# Minibinder design review: a fungal ShKT domain-containing protein

A tryptophan, flanked in sequence by another tryptophan and a lysine, stands out on a strand of the target, an ShKT domain-containing protein from Sordariomycetes. The starting design is a helical minibinder of 63 residues. All structures and binding outcomes here come from computation, and none is measured.

Target sequence: MCYFDHQLWPCGWWKWGNFREQCPKEYRTGETCGLKLIFNTYLEPEPCKMCDQIDKKQRRLNKMMEDVRRWRNEGNRRATIEKTETEMRALNSQIGTMWVEHEARKNAISY

Starting binder: QTALQRYAVRLEAIFRRFAETGDPRAHREFERAREEARREGVVFSAMMLELLRQHEEYMRRHQ

The two are predicted to dock like this:
Amino acid sequence: MCYFDHQLWPCGWWKWGNFREQCPKEYRTGETCGLKLIFNTYLEPEPCKMCDQIDKKQRRLNKMMEDVRRWRNEGNRRATIEKTETEMRALNSQIGTMWVEHEARKNAISY
Amino acid sequence: QTALQRYAVRLEAIFRRFAETGDPRAHREFERAREEARREGVVFSAMMLELLRQHEEYMRRHQ
């Protein structure tokens, strides 16, 4: 009732793991302490799935920025640049939405 | 490991020592570690802050 494992990602997202043990004082009295405590924290070395997806989209956005910069230096690619910049704005908006959702997920209370 | 992860492990270790030995210094050490994390720029989520609050409450009840 008291002690559970805790899984923690680099970004601060976390989740409860397995029940591990009742706390010693609760066992002696038979009454629950009403608390949920960490037995072990297991650190995830890799980014969480949402962080990984955001990173992939950020890398794609960065490549598009580099391409536009190069094409402007070359000249004669006005239509391609305009289309790519429109796509970049949409991708940037998507990344922002994903980030807001990820922050909301990390702050959700789970009892 | 990020700073957030390092402080989470440190806070867990402080709490575990209290739970195992009753060390009366644990509450102060826990609060000091949280202050140090704040100074280093670590931002705990609302859920992590609630977990920390529950551990502090345990230590207060059993001091």
């Amino acid at each position: 009732m008291c002690y559970f494992d805790h899984q923690l990602w680099p970004c601060g997202w976390w989740k409860w793991g397995n029940f591990r043990e009742q706390c010693p004082k609760e066992y002696r009295t038979g009454e629950t302490c009403g608390l949920k405590l960490i037995f072990n924290t297991y650190l995830e070395p890799e980014p969480c799935k949402m962080c990984d997806q955001i990173d992939k989209k950020q890398r794609r956005l960065n490549k598009m920025m580099e391409d536009v910069r190069r094409w402007r230096n070359e000249g004669n690619r006005r239509a391609t640049i305009e289309k790519t910049e429109t796509e970049m704005r949409a991708l940037n908006s998507q990344i922002g939405t994903m980030w807001v959702e990820h922050e909301a997920r990390k702050n959700a209370i789970s009892y | 490991q990020t700073a957030l992860q390092r402080y989470a492990v440190r806070l867990e270790a402080i709490f575990r020592r209290f739970a195992e030995t009753g060390d009366p210094r644990a509450h102060r050490e826990f609060e000091r570690a949280r202050e140090e994390a704040r100074r280093e720029g670590v931002v705990f989520s609302a859920m992590m802050l609630e977990l920390l609050r529950q551990h502090e409450e345990y230590m207060r009840r059993h001091q």

Each candidate is built from the current lead and compared with it. Mutations always refer to the binder.

## 1. Ala8Val

Ala8Val is a better predicted binder and becomes the current lead. Alanine in the first helix only grazes target Leu8, whereas valine rests against it, probably filling a hydrophobic gap. Binder Leu4 loses its own contact with that leucine, while binder Met48 and Glu50 gain target Trp14 and Ile109, respectively.

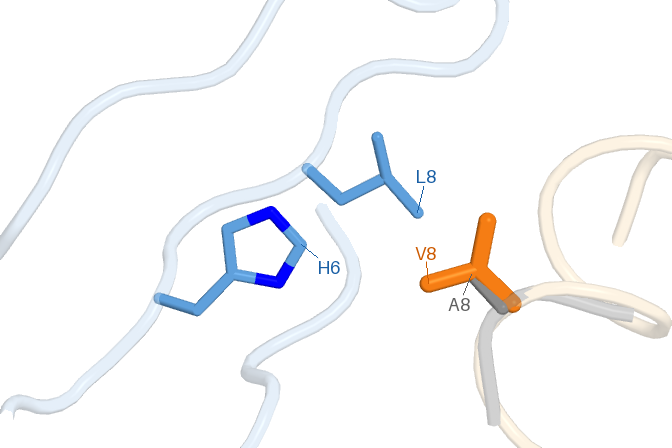
Ala8Val, with the old side chain in gray, the new one in orange, and target His6 and Leu8 in blue. These views use one predicted model apiece and draw its polar contacts as dashes; the description keeps to bonds found in a majority of the models.

## 2. Thr2Val

With Thr2Val, computed binding goes down, so threonine stays. From the N-terminal loop, it touches target Pro10 and hydrogen-bonds to its backbone. Valine makes no lasting contact, and binder Gln1 also leaves target Leu43. Since valine and threonine have similar shapes, the missing hydroxyl is the likely cause.

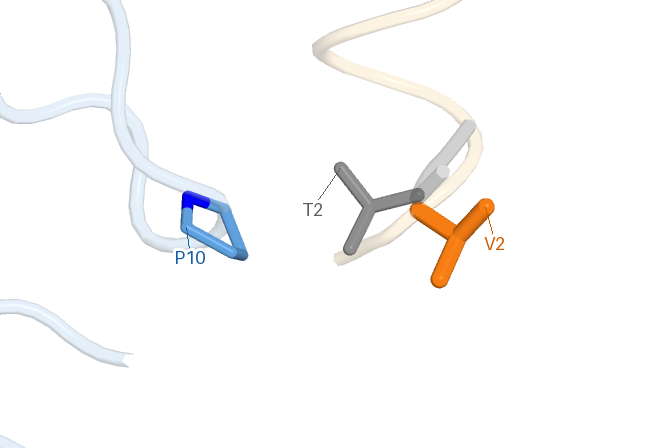
Thr2Val beside target Pro10.

## 3. Leu4Phe + Phe15Tyr

Leu4Phe + Phe15Tyr scores far below the current lead and is dropped. In the first helix, binder Leu4 lies against target Gly12 and binder Phe15 against target Leu37. The candidate cannot be placed reliably on the target. Extra bulk or a poorly accommodated hydroxyl could be responsible, but neither mutation is tested alone.

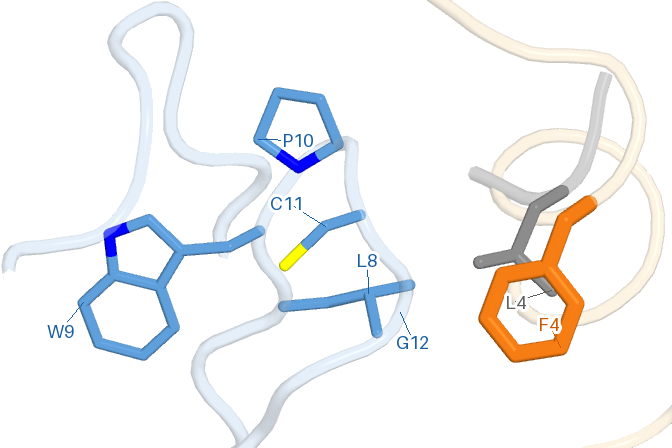
Leu4Phe with the target stretch from Leu8 to Gly12.

## 4. Leu51Phe

Leu51Phe brings a large predicted loss, and leucine is kept. This third-helix residue nestles among target His6, Trp14, Trp16 and Ile38. Phenylalanine leaves no dependable model of the complex, which suggests that a rigid ring does not fit here, despite the aromatic surroundings.

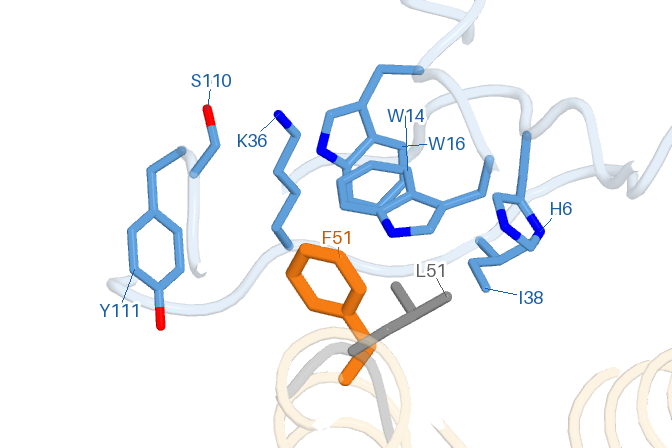
Leu51Phe among target residues including His6, Trp14, Trp16 and Ile38.

## 5. His55Trp

His55Trp is a much poorer predicted binder and is set aside. Histidine, in the third helix, meets target Leu37 and Ile38 and hydrogen-bonds to the Ile38 backbone. With tryptophan, the binder's position becomes uncertain. The larger ring may be unable to offer its nitrogen at the same spot.

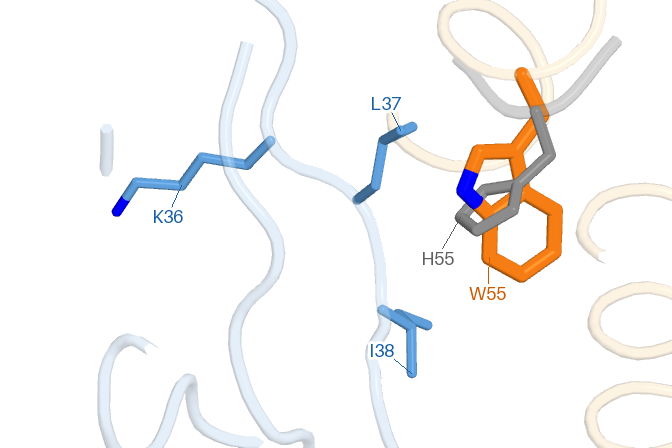
His55Trp next to target Lys36, Leu37 and Ile38.

## 6. Arg61Leu

Arg61Leu scores below the current lead, which stands. Late in the third helix, arginine lies along target Leu35 and hydrogen-bonds to the backbone of target Cys33. Leucine holds neither contact, presumably because it is shorter and has no side-chain donor. Binder Glu50 also parts from target Ile109.

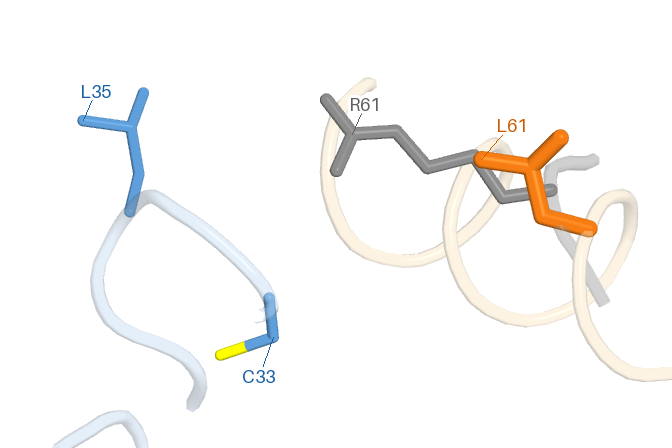
Arg61Leu with target Cys33 and Leu35.

## 7. Glu12Ile

Glu12Ile gives a predicted gain and is carried forward. The first-helix glutamate touches target Ile38, Asn40 and Thr41, hydrogen-bonding to both the side chain and backbone of Thr41. Isoleucine keeps only the Ile38 contact. A nonpolar partner for that residue may be worth more than bonds that require drawing a charge out of water.

Elsewhere, binder Leu4 regains target Leu8 and binder Tyr58 reaches target Cys33. Binder Arg16 trades its hydrogen bond to the backbone of target Phe39 for packing against that residue.

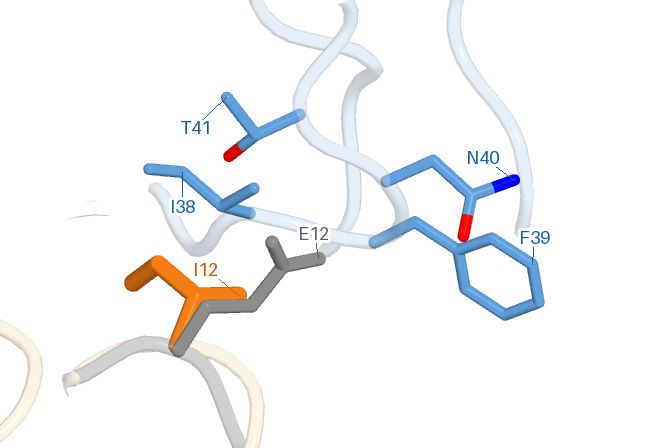
Glu12Ile alongside target Ile38, Phe39, Asn40 and Thr41.

## 8. Ser45Tyr

Computed binding falls with Ser45Tyr, and serine remains. This loop serine touches target Lys106 and hydrogen-bonds to its backbone. Tyrosine spreads across target Gly12, Glu103, Lys106 and Asn107, with hydrogen bonds to Glu103 and Lys106.

The original backbone bond disappears, however, as do binder Tyr58's contact with target Cys33 and a salt bridge from binder Arg61 to target Glu26. Accommodating the ring may shift the binder at a cost that the new contacts do not repay.

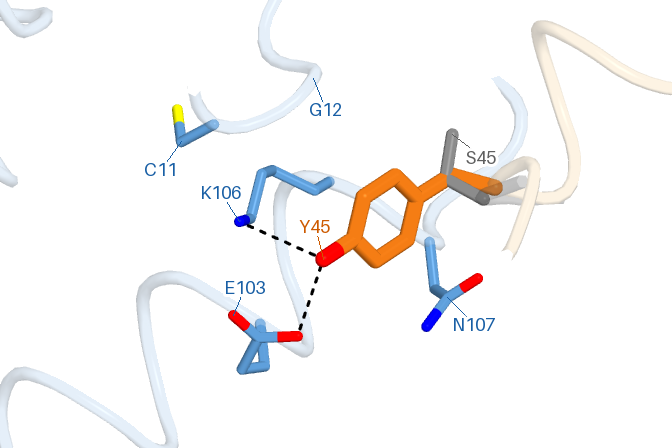
Ser45Tyr with target residues including Gly12, Glu103, Lys106 and Asn107.

## 9. Met47Glu

Met47Glu leaves computed binding about level and is not adopted. Early in the third helix, methionine touches target Trp13, Trp14 and Lys106, while glutamate retains only Trp14. Methionine's wider contacts therefore appear to add little.

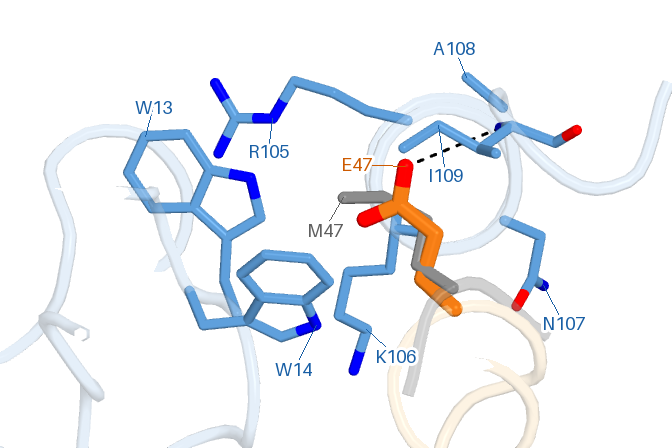
Met47Glu near target Trp13, Trp14 and the stretch from Arg105 to Ile109.

## 10. His55Phe

His55Phe scores far below the current lead, so histidine stays. No trustworthy bound arrangement emerges. Phenylalanine supplies a flat ring but cannot reproduce the hydrogen bond to the backbone of target Ile38, suggesting that aromatic character is not enough.

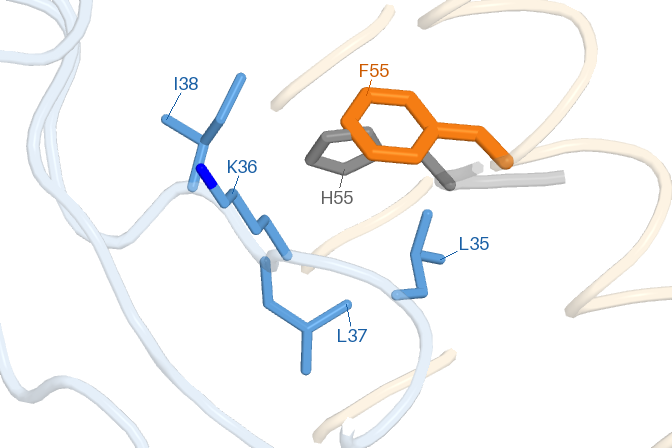
His55Phe beside target Leu35, Lys36, Leu37 and Ile38.

## 11. Arg16Lys

Arg16Lys scores about the same as the current lead, which is retained. Both side chains reach from the first helix to target Phe39, and lysine adds a hydrogen bond to its backbone with no evident benefit. These long, positively charged residues seem interchangeable here.

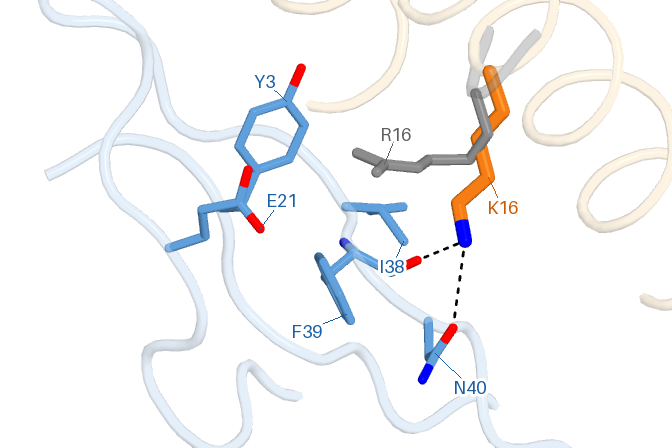
Arg16Lys with target Tyr3, Glu21, Ile38, Phe39 and Asn40.

## 12. His55Ile

Computed binding drops sharply with His55Ile, and the mutation is discarded. Isoleucine might seem a natural partner for target Leu37 and Ile38, yet the binder has no reliable placement. Hydrophobicity apparently cannot replace histidine's shape and hydrogen bond.

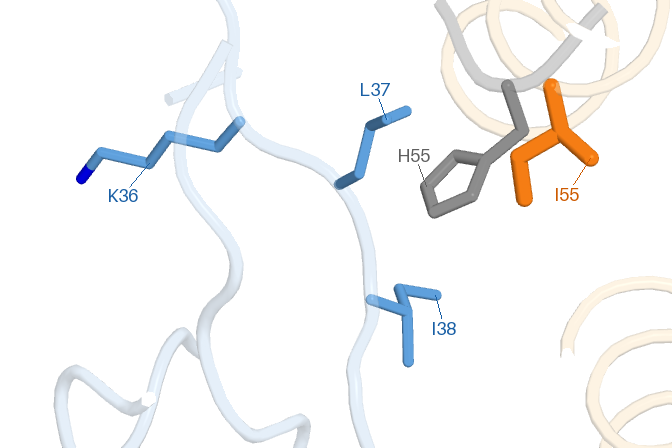
His55Ile alongside target Lys36, Leu37 and Ile38.

## 13. His55Gly

His55Gly is a far poorer predicted binder and is not kept. Glycine removes the side chain that meets target Leu37 and Ile38, and may also loosen the helix. The complex is too uncertain to interpret, but excess bulk alone cannot explain the losses at this position.

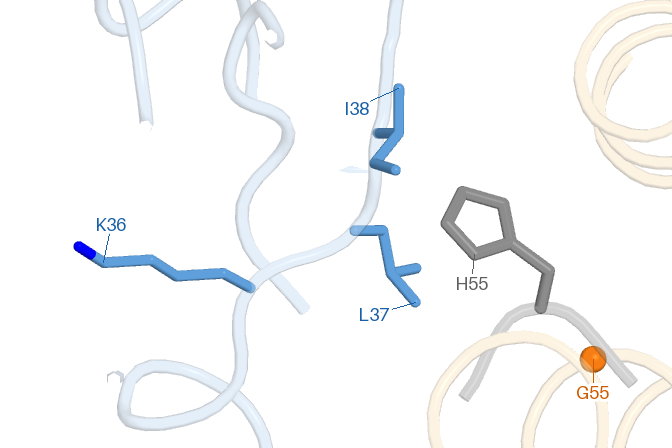
His55Gly with target Lys36, Leu37 and Ile38.

## 14. Arg16Leu

Arg16Leu produces a predicted loss, leaving arginine in place. Where arginine leans on target Phe39, leucine merely brushes target Tyr3, Ile38 and Phe39. Binder Glu57 loses target Leu35, binder Tyr58 loses target Cys33, and binder Arg61 loses its salt bridge to target Glu26. Since lysine is tolerated, reach or positive charge probably matters.

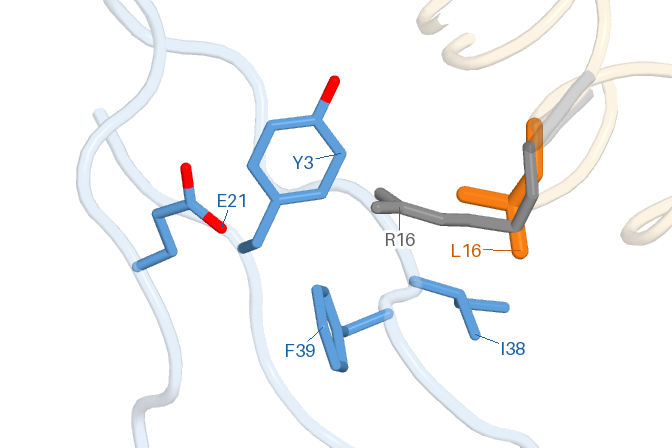
Arg16Leu among target Tyr3, Glu21, Ile38 and Phe39.

## 15. Met47Trp + Leu51Tyr

With Met47Trp + Leu51Tyr, computed binding goes down steeply, and neither mutation is retained. Both original residues adjoin target Trp14, and their larger replacements yield no credible complex. Crowding at binder position 51 would agree with Leu51Phe, although this pair does not separate the two effects.

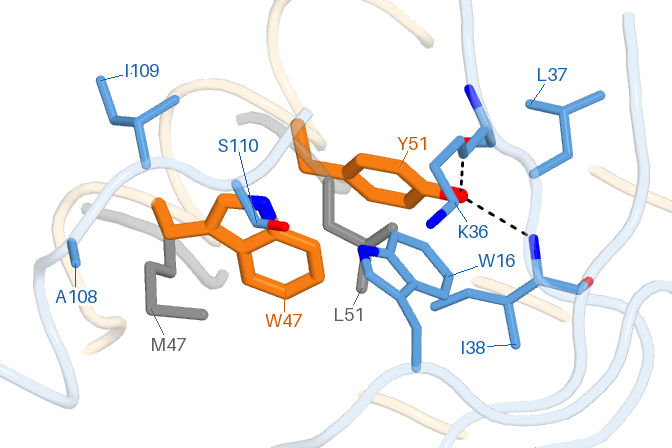
Met47Trp + Leu51Tyr with target residues including Trp16, Ile38 and Ile109.

## 16. His62Tyr

His62Tyr makes little difference to predicted binding, so the current lead holds. At the end of the third helix, histidine hardly reaches target Glu26. Tyrosine settles against target Lys25 and Thr29, and binder Tyr58 exchanges target Cys33 for Lys25. Binder Arg61 loses its contacts with target Glu26 and Leu35, so gains and losses may cancel.

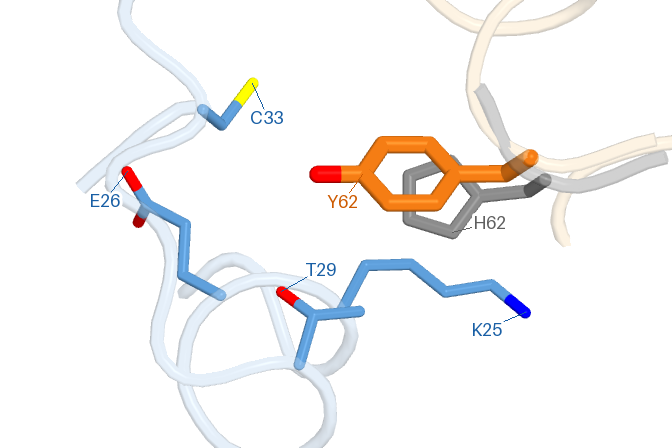
His62Tyr near target Lys25, Glu26, Thr29 and Cys33.

## 17. Ala46Ile + Met47Ser

Ala46Ile + Met47Ser delivers a large predicted gain and becomes the current lead. At the start of the third helix, isoleucine preserves alanine's contact with target Asn107, including a hydrogen bond from the binder's backbone. Serine gives up methionine's contact with target Trp13, but hydrogen-bonds to target Trp14 and the Lys106 backbone while fitting against Trp14, Asn107 and Ile109.

Nearby, target Tyr111 gains a hydrogen bond from binder Glu50 and a contact with binder Gln54, which leaves target Leu35 and Lys36. Binder Ser45 gains target Asn107 but loses its bond to the target Lys106 backbone. A small polar residue may let the helix seat more closely, but neither mutation can be credited alone.

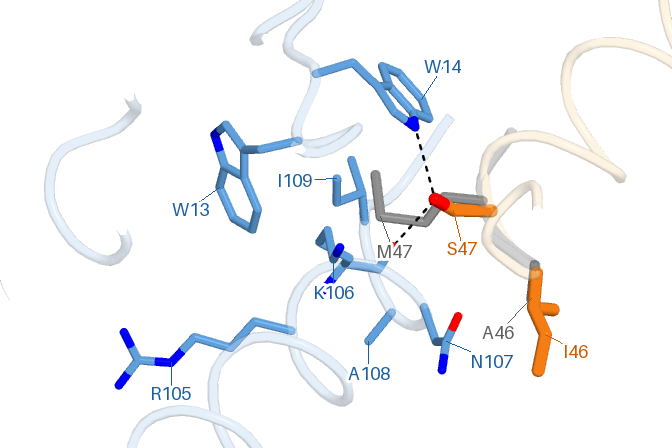
Ala46Ile + Met47Ser with target residues including Trp14, Lys106, Asn107 and Ile109.

## The resulting design and the target's preferences

The best design overall is candidate 17, which carries Ala8Val + Glu12Ile + Ala46Ile + Met47Ser. It is a far better predicted binder than the start, with a confidently modelled interface.

Final binder: QTALQRYVVRLIAIFRRFAETGDPRAHREFERAREEARREGVVFSISMLELLRQHEEYMRRHQ

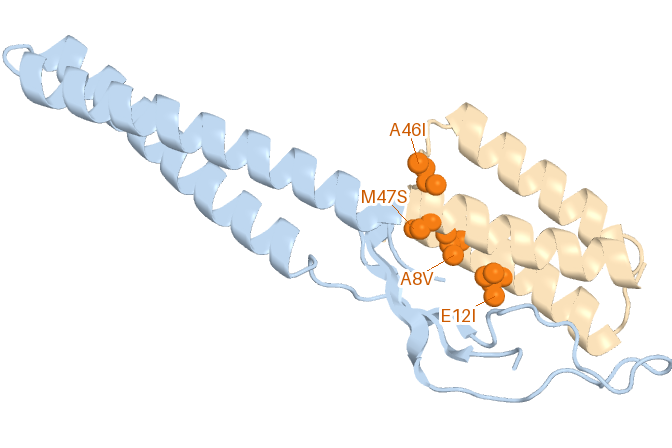
The whole final complex, with the target in pale blue, the binder in pale orange and the side chains that differ from the start as orange spheres.

The predictions favor keeping binder Leu51 among the target's tryptophans and binder His55 at the backbone of target Ile38. In the first helix, they favor branched nonpolar residues: Val8 against target Leu8 and Ile12 against target Ile38. Near target Trp14 and Asn107, they prefer binder Ile46 paired with the small, hydrogen-bonding Ser47.

Around this core, the predictions favor polar binder side chains of suitable reach: threonine at position 2, arginine or lysine at 16, serine at 45 and arginine at 61. They argue against nonpolar swaps at 2, 16 and 61, tyrosine at 45, and the Leu4Phe + Phe15Tyr pair. The most consistent predicted losses come from placing an aromatic ring at binder position 51 or replacing binder His55.